Engineer: The target is a CinA C-terminal domain-containing protein from Spiroplasma.

Its sequence: MFKELVESLIKQKLTIAAYESLTGGLFTSLLTDVPNASLTVKGSLVTYTNVVKVKIGHVNAKIINQYGVVSAQTVLAMAQACQKLFASDISVSFTGNAGPGMLDNLSVGVVYSCICYNNKTYPFTFNFNSNLTRSEIKLAVCQAVCTELLKIIGKN

The starting 64-residue minibinder: MEIIEELEVEADNKHEAIKEIIKKGNELNKKKGFKKGDIFVIITSPDDDKGKYRAKMLIFSRKR

Modelled complex:
Amino acid sequence: MFKELVESLIKQKLTIAAYESLTGGLFTSLLTDVPNASLTVKGSLVTYTNVVKVKIGHVNAKIINQYGVVSAQTVLAMAQACQKLFASDISVSFTGNAGPGMLDNLSVGVVYSCICYNNKTYPFTFNFNSNLTRSEIKLAVCQAVCTELLKIIGKN
Amino acid sequence: MEIIEELEVEADNKHEAIKEIIKKGNELNKKKGFKKGDIFVIITSPDDDKGKYRAKMLIFSRKR
Repeated sequence: MFKELVESLIKQKLTIAAYESLTGGLFTSLLTDVPNASLTVKGSLVTYTNVVKVKIGHVNAKIINQYGVVSAQTVLAMAQACQKLFASDISVSFTGNAGPGMLDNLSVGVVYSCICYNNKTYPFTFNFNSNLTRSEIKLAVCQAVCTELLKIIGKN
Repeated sequence: MEIIEELEVEADNKHEAIKEIIKKGNELNKKKGFKKGDIFVIITSPDDDKGKYRAKMLIFSRKR
């Protein structure tokens, strides 16, 4: 499915950048596994602390202080900062807790993502069944966002 | 991991969208019998500025 995404981005002449935290660069790595990804992938930023998100990742500290680093508001700010920093057509951001922060009843989202494209923002919240490993959560989120990107960019 | 099923619903709010997608997933499980180790991801998002919520369920096979 990442092959399909990269090929569609190339055909439409769209560029993409990512701002990753919990996913640790996995989304970008999956994109760059596809041949010719350099035609569409601008790059990515991986920040793993609040201070680095503010100082290097250009997230307004007030947003993190008010809403927390794992929030819809913070992931939106990450996607907007990413799009500006890389001057990409599309930005994708990820923040969340892949570990023990999961709840049994799935009433609280653990992972947030946001896509910025065409002057519109697409926020997502991810809930999982229990007993997933950190690697499984990261891969599942990356694959899920890929399916949403394919729908959003469509076919021309 | 591979995506083996994809389900989608729309509802008036996030809570109802989650409730409906879980119901739809349970109905599919009765029909197909998913394995204990299969992974379910629920994705929620606002839908097209109409004040509705979209929920999607992806089901992944952990092993083949």

Where is the site?

Analyst: The binder's second strand pairs with the target strand around T125 to N129, while its third strand and N-terminus meet the target helix running through E136 to K151. Nothing here is measured; structures and outcomes are all computed predictions.

Engineer: Take F40->M + T44->S + F60->R. Binder F40 and T44 pair backbones with target N129 and T125, and F60 rests on target A140 and Q143. What happens?

Analyst: The mutant is predicted to be deleterious and has no reliable placement. Arginine may suit the small, nonpolar target A140 poorly, though no mutation is isolated.

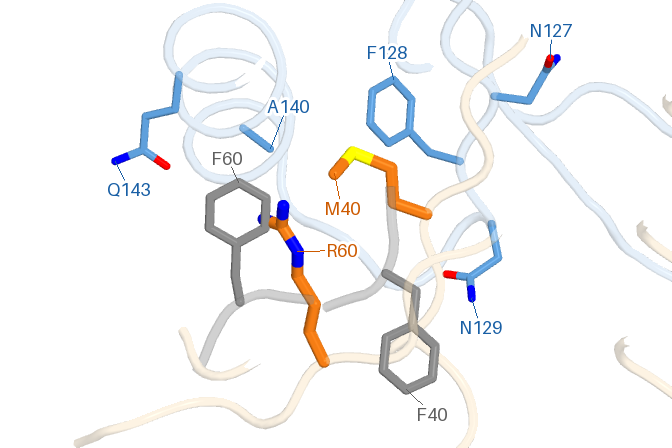
F40->M + F60->R near target N129, A140 and Q143, with old side chains gray, new ones orange and target residues blue. In every panel, a dashed line is a polar contact in that particular model; some don't hold up in repeat predictions, and the text doesn't count them.

Engineer: What about I3->L + D38->Q + D49->Q? The old residues respectively touch target M1, hydrogen-bond to N129 and form a salt bridge with K120.

Analyst: That is predicted to be neutral, so the start remains the current lead. Binder L3 only grazes target M1, Q38 keeps the bond through its backbone, and Q49 loses the salt bridge, which appears dispensable.

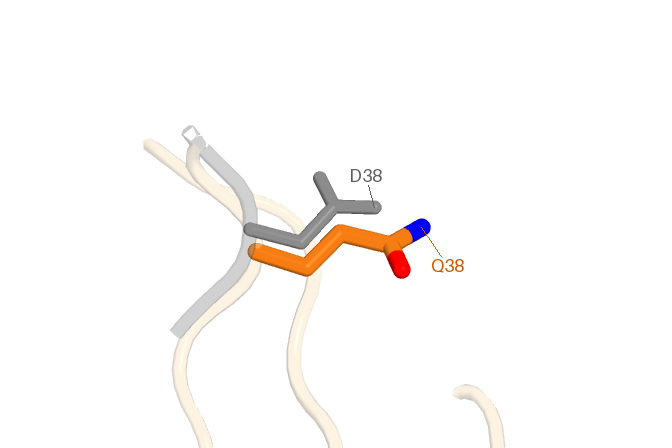
D38->Q, with no target residue near enough to draw.

Engineer: And K14->D + F40->E + F60->Y? Binder K14, in the helix, brushes target T125, while the phenylalanines meet target N129, A140 and Q143.

Analyst: It is computed to be unfavorable, with no dependable pose. A charge at binder position 40 might disturb the strand pairing.

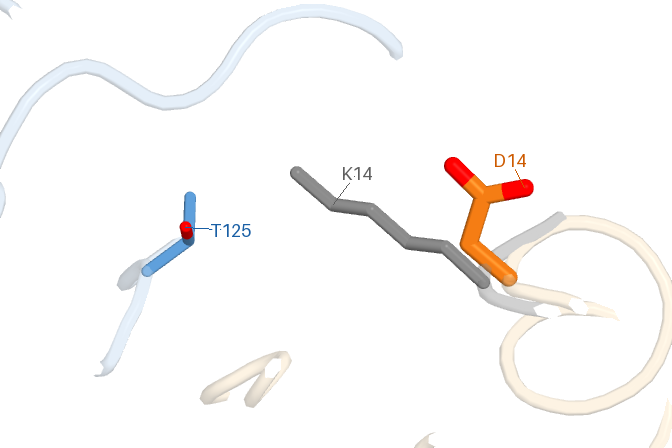
K14->D beside target T125, laid onto the earlier design's pose.

Engineer: How does I18->P + I43->Q fare? Binder I18, in the helix, has no stable contact; I43, on the second strand, lies against target F124, F126 and A144.

Analyst: The pair is predicted to be beneficial and becomes the current lead. Binder Q43 keeps both aromatic contacts and hydrogen-bonds to target E148. Glutamine plausibly suits this spot by laying its methylenes against the rings while its amide reaches the acid. The proline makes no stable contact.

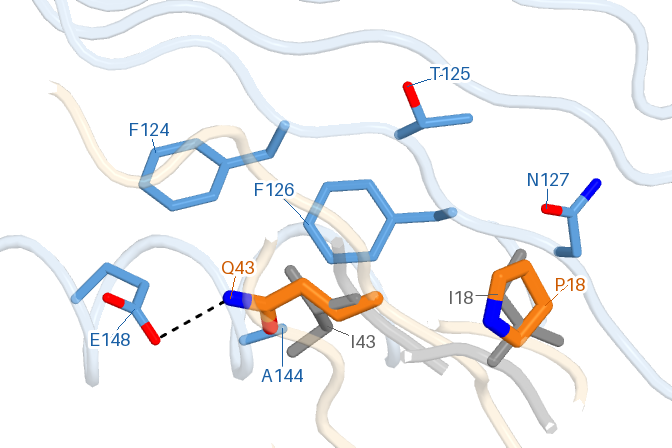
I43->Q + I18->P with target F124, F126, A144 and E148.

Engineer: Consider P18->R + K35->P. Neither binder P18 nor the loop residue K35 holds onto the target.

Analyst: This is predicted to be advantageous, and both mutations carry forward. Binder R18 hydrogen-bonds to target N127, and binder K14 to target T125; P35 stays out of contact. Arginine's reach may help, as may removing a helical proline.

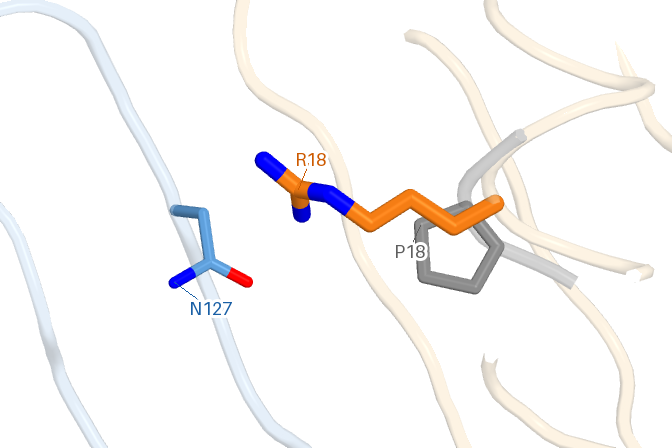
P18->R beside target N127.

Engineer: What of M1->W + F40->M? Binder M1 lies on target E136, L139 and A140, with a backbone bond to Q143. Binder F40 now just grazes target N127 and F128.

Analyst: The mutant is predicted to be strongly damaging and cannot be placed reliably. Tryptophan may be too bulky where flexible methionine fits.

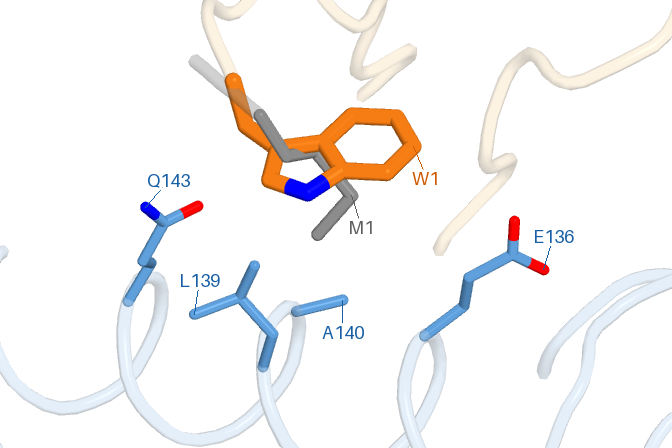
M1->W with target E136, L139, A140 and Q143.

Engineer: And S45->F + L58->V? These binder strand residues touch target F124 and A144, respectively.

Analyst: Together they are computed to be highly unfavorable, leaving no trustworthy pose. Phenylalanine could crowd target F124, and valine could fall short of A144.

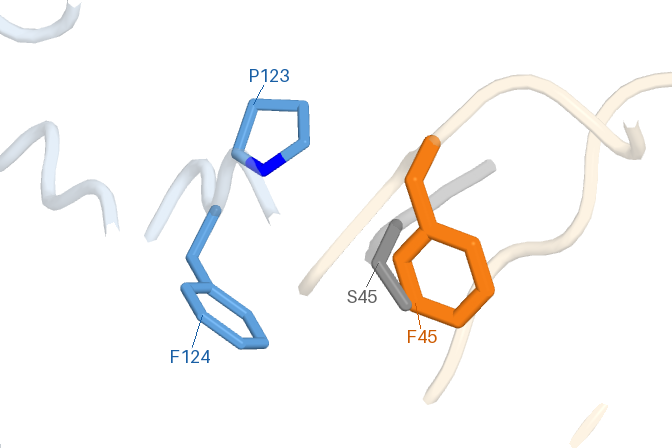
S45->F near target P123 and F124.

Engineer: How about E2->R + E6->I + F60->Y? On the binder's first strand, E2 has no lasting contact and E6 skims target T147. Binder F60 covers target A140 and Q143.

Analyst: The combination is computed to be favorable and becomes the current lead. Binder Y60 keeps the packing and hydrogen-bonds to target A140's backbone; R2 grazes target Q143, and I6 has no steady partner. The added hydroxyl may contribute, but it also appears in an earlier unfavorable mutant, so context matters.

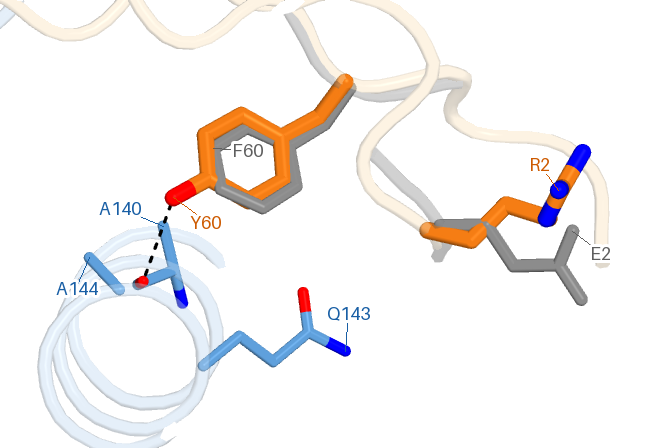
F60->Y + E2->R with target A140, Q143 and A144.

Engineer: What does K14->F + T44->S do? Binder K14 brushes target T125, and T44 pairs with that residue's backbone.

Analyst: It is predicted to be severely deleterious, with no reliable placement. Serine favors strands less than threonine does, which might loosen the pairing, though the phenylalanine could also be responsible.

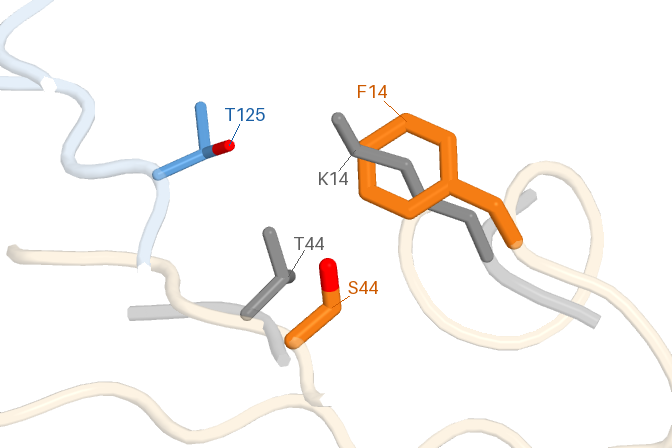
T44->S + K14->F around target T125.

Engineer: Take Q43->N + S45->V + K56->F. Binder Q43 meets target F124, F126 and E148, and S45 touches target F124. Binder K56 forms a salt bridge with target E148, close to K151.

Analyst: This is predicted to be very damaging, and the pose is uncertain. Asparagine may be too short for target E148, and phenylalanine cannot replace the salt bridge.

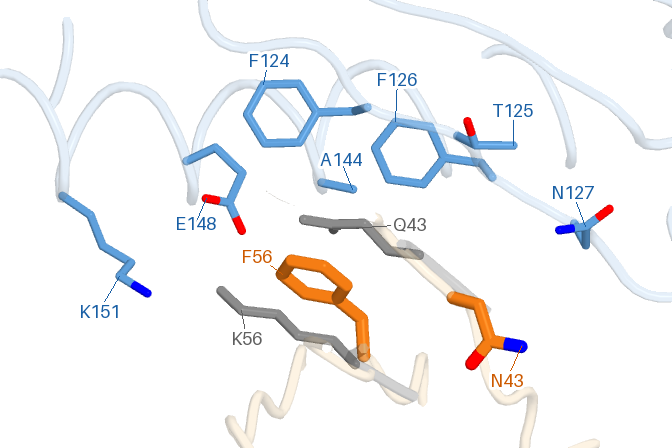
Q43->N + K56->F with target F124, F126, E148 and K151.

Engineer: And I3->A + P46->E? Binder I3 rests against target Q143, and P46 against target P123.

Analyst: The pair is computed to be strongly unfavorable. Binder A3 loses its contact, E46 hardly reaches target P123, and packing thins elsewhere. Both positions probably benefit from nonpolar bulk.

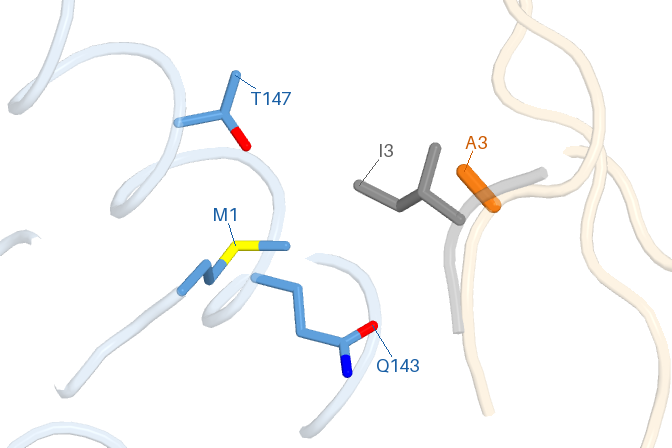
I3->A near target M1, Q143 and T147.

Engineer: What about Q43->L + T44->I? Binder Q43 sits on target F124 and F126 and bonds to E148; T44 pairs with target T125.

Analyst: That is predicted to be highly deleterious. Packing and backbone pairing persist, but leucine cannot hydrogen-bond to target E148. This suggests the amide matters, although T44->I may share the cost.

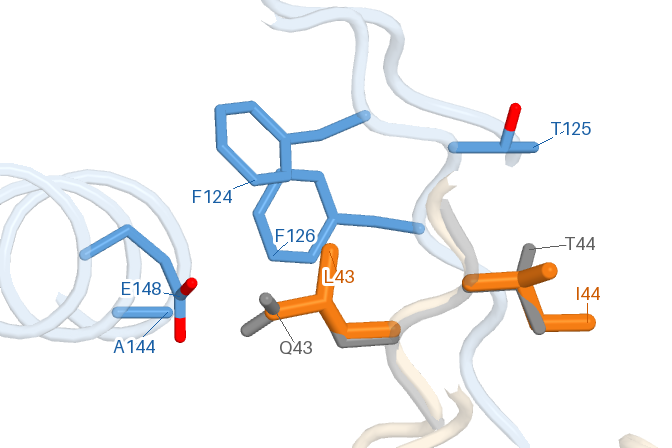
Q43->L + T44->I with target F124, T125, F126 and E148.

Engineer: Consider K14->E + I39->F + K56->E. The old residues respectively graze target T125, lie against L132 and E136, and bridge to E148.

Analyst: The mutant is predicted to be severely damaging. Binder E14 gains a hydrogen bond to target T125, but F39 loses target E136, and E56 faces target E148 with a like charge. Repulsion replacing attraction is a likely contributor.

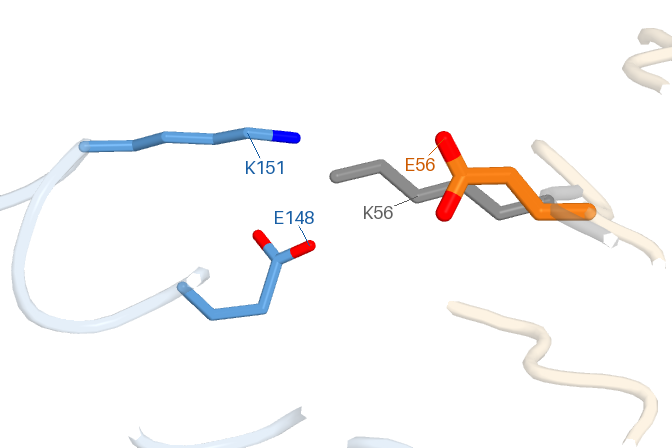
K56->E beside target E148 and K151.

Engineer: How does F40->I + Q43->W fare? Binder F40 skims target N127 to N129, while Q43 engages target F124, F126 and E148.

Analyst: It is computed to be very unfavorable, without a dependable pose. Tryptophan may overfill the space glutamine occupies.

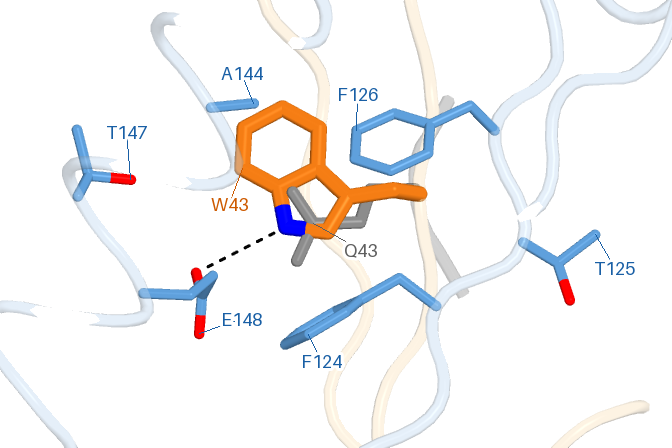
Q43->W among target F124, F126, A144 and E148.

Engineer: And M1->L + R2->P? Binder M1 covers target E136, L139 and A140 and bonds to Q143, which binder R2 brushes.

Analyst: These are predicted to be deleterious. Binder L1 keeps all those partners except target E136, P2 has no stable contact, and some strand packing disappears. Leucine's shorter reach or proline's rigidity could explain it.

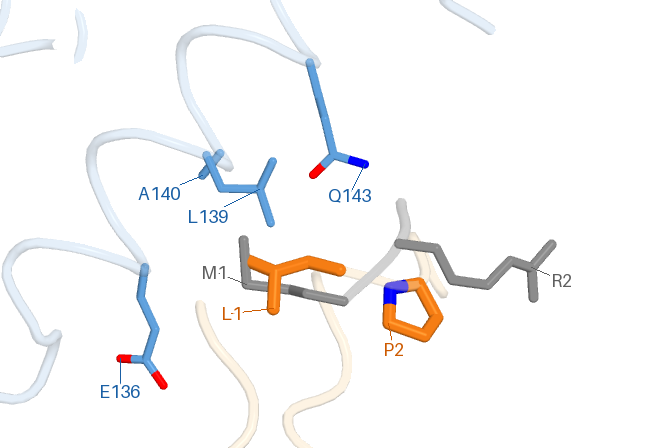
M1->L + R2->P with target E136, L139, A140 and Q143.

Engineer: What of I3->V + I42->M? Binder I3 touches target Q143, and I42 pairs backbones with target N127.

Analyst: The pair is predicted to be strongly damaging, with no reliable placement. Losing a beta-branched residue may weaken the binder's pairing strand, and valine may lack reach at position 3.

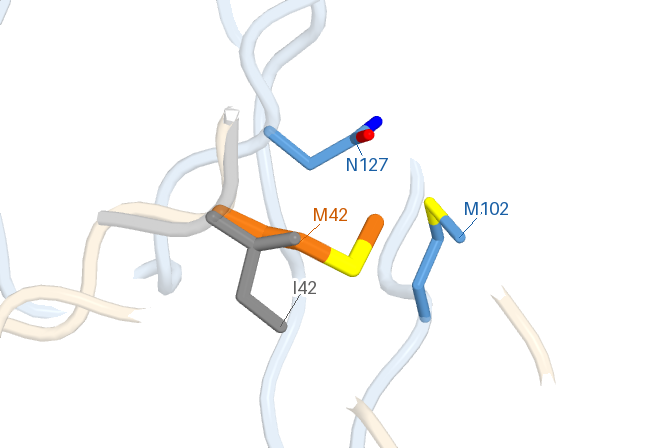
I42->M near target M102 and N127.

Engineer: Take I4->V + D38->P + F40->L. Binder I4 and D38 have no lasting contacts, and F40 skims target N127 to N129.

Analyst: This is predicted to be beneficial and becomes the current lead. Binder V4 and P38 show no stable contact here, and L40 only grazes target N127 and F128, so contacts don't explain the gain. Proline might steady the loop entering the strand.

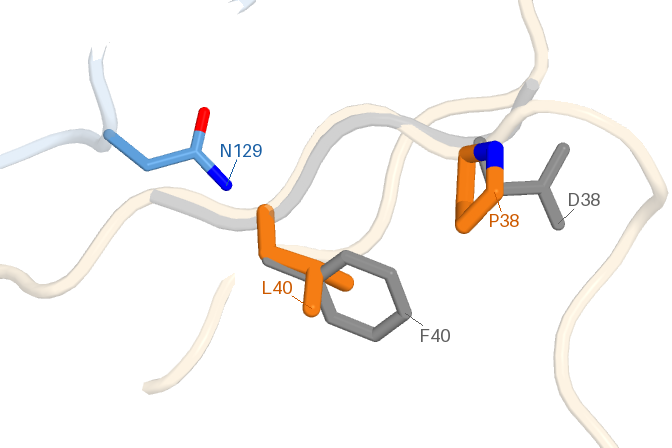
F40->L + D38->P beside target N129.

Engineer: How about K14->E + V41->A + R54->I? Binder K14 brushes target T125, V41 lies on target F126 and F128, and R54, on the third strand, has no steady partner.

Analyst: The mutant is predicted to be advantageous and is carried forward. Binder A41 retains only target F128, while E14 and I54 make no stable contact. The contacts leave this improvement unexplained.

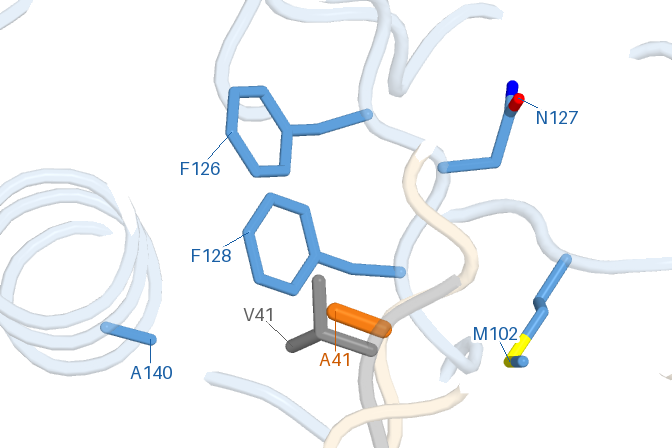
V41->A with target F126, F128 and A140.

Engineer: Which design comes out best overall?

Analyst: That current lead, which is computed to be far more favorable than the start, with a confidently modelled interface.

Its sequence: MRIVEILEVEADNEHEARKEIIKKGNELNKKKGFPKGPILAIQTSPDDDKGKYIAKMLIYSRKR

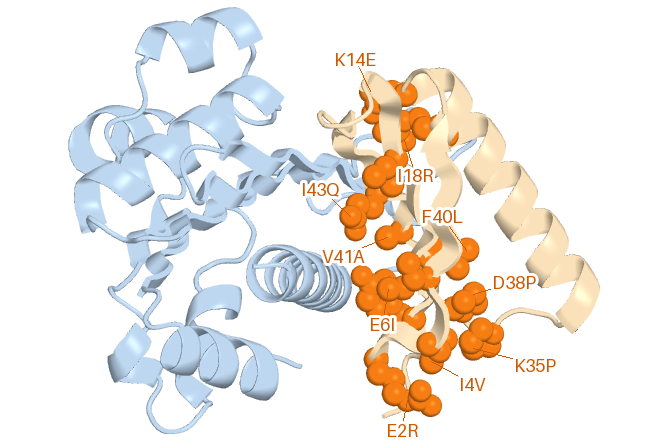
The final complex, with the target pale blue, the binder pale orange and side chains that differ from the start as orange spheres.

Engineer: So what does this target want from a binder?

Analyst: The predictions favor a strand whose positions 40, 42 and 44 pair backbones with target N129, N127 and T125, here using leucine, isoleucine and threonine. Position 43 favors glutamine, which lies on target F124 and F126 and joins binder K56 in engaging target E148. Binder R18 adds a hydrogen bond to target N127, and R62 a salt bridge to target E136.

Around that core, they favor nonpolar packing from binder M1, I3, I39, P46 and L58, small residues at 41 and 45, and tyrosine at 60 against target A140. They disfavor bulky aromatics at binder positions 1, 43 and 45, acids at 46 and 56, and shorter side chains at 3 and 58. Because the mutations all come in groups, each single-position preference remains an inference.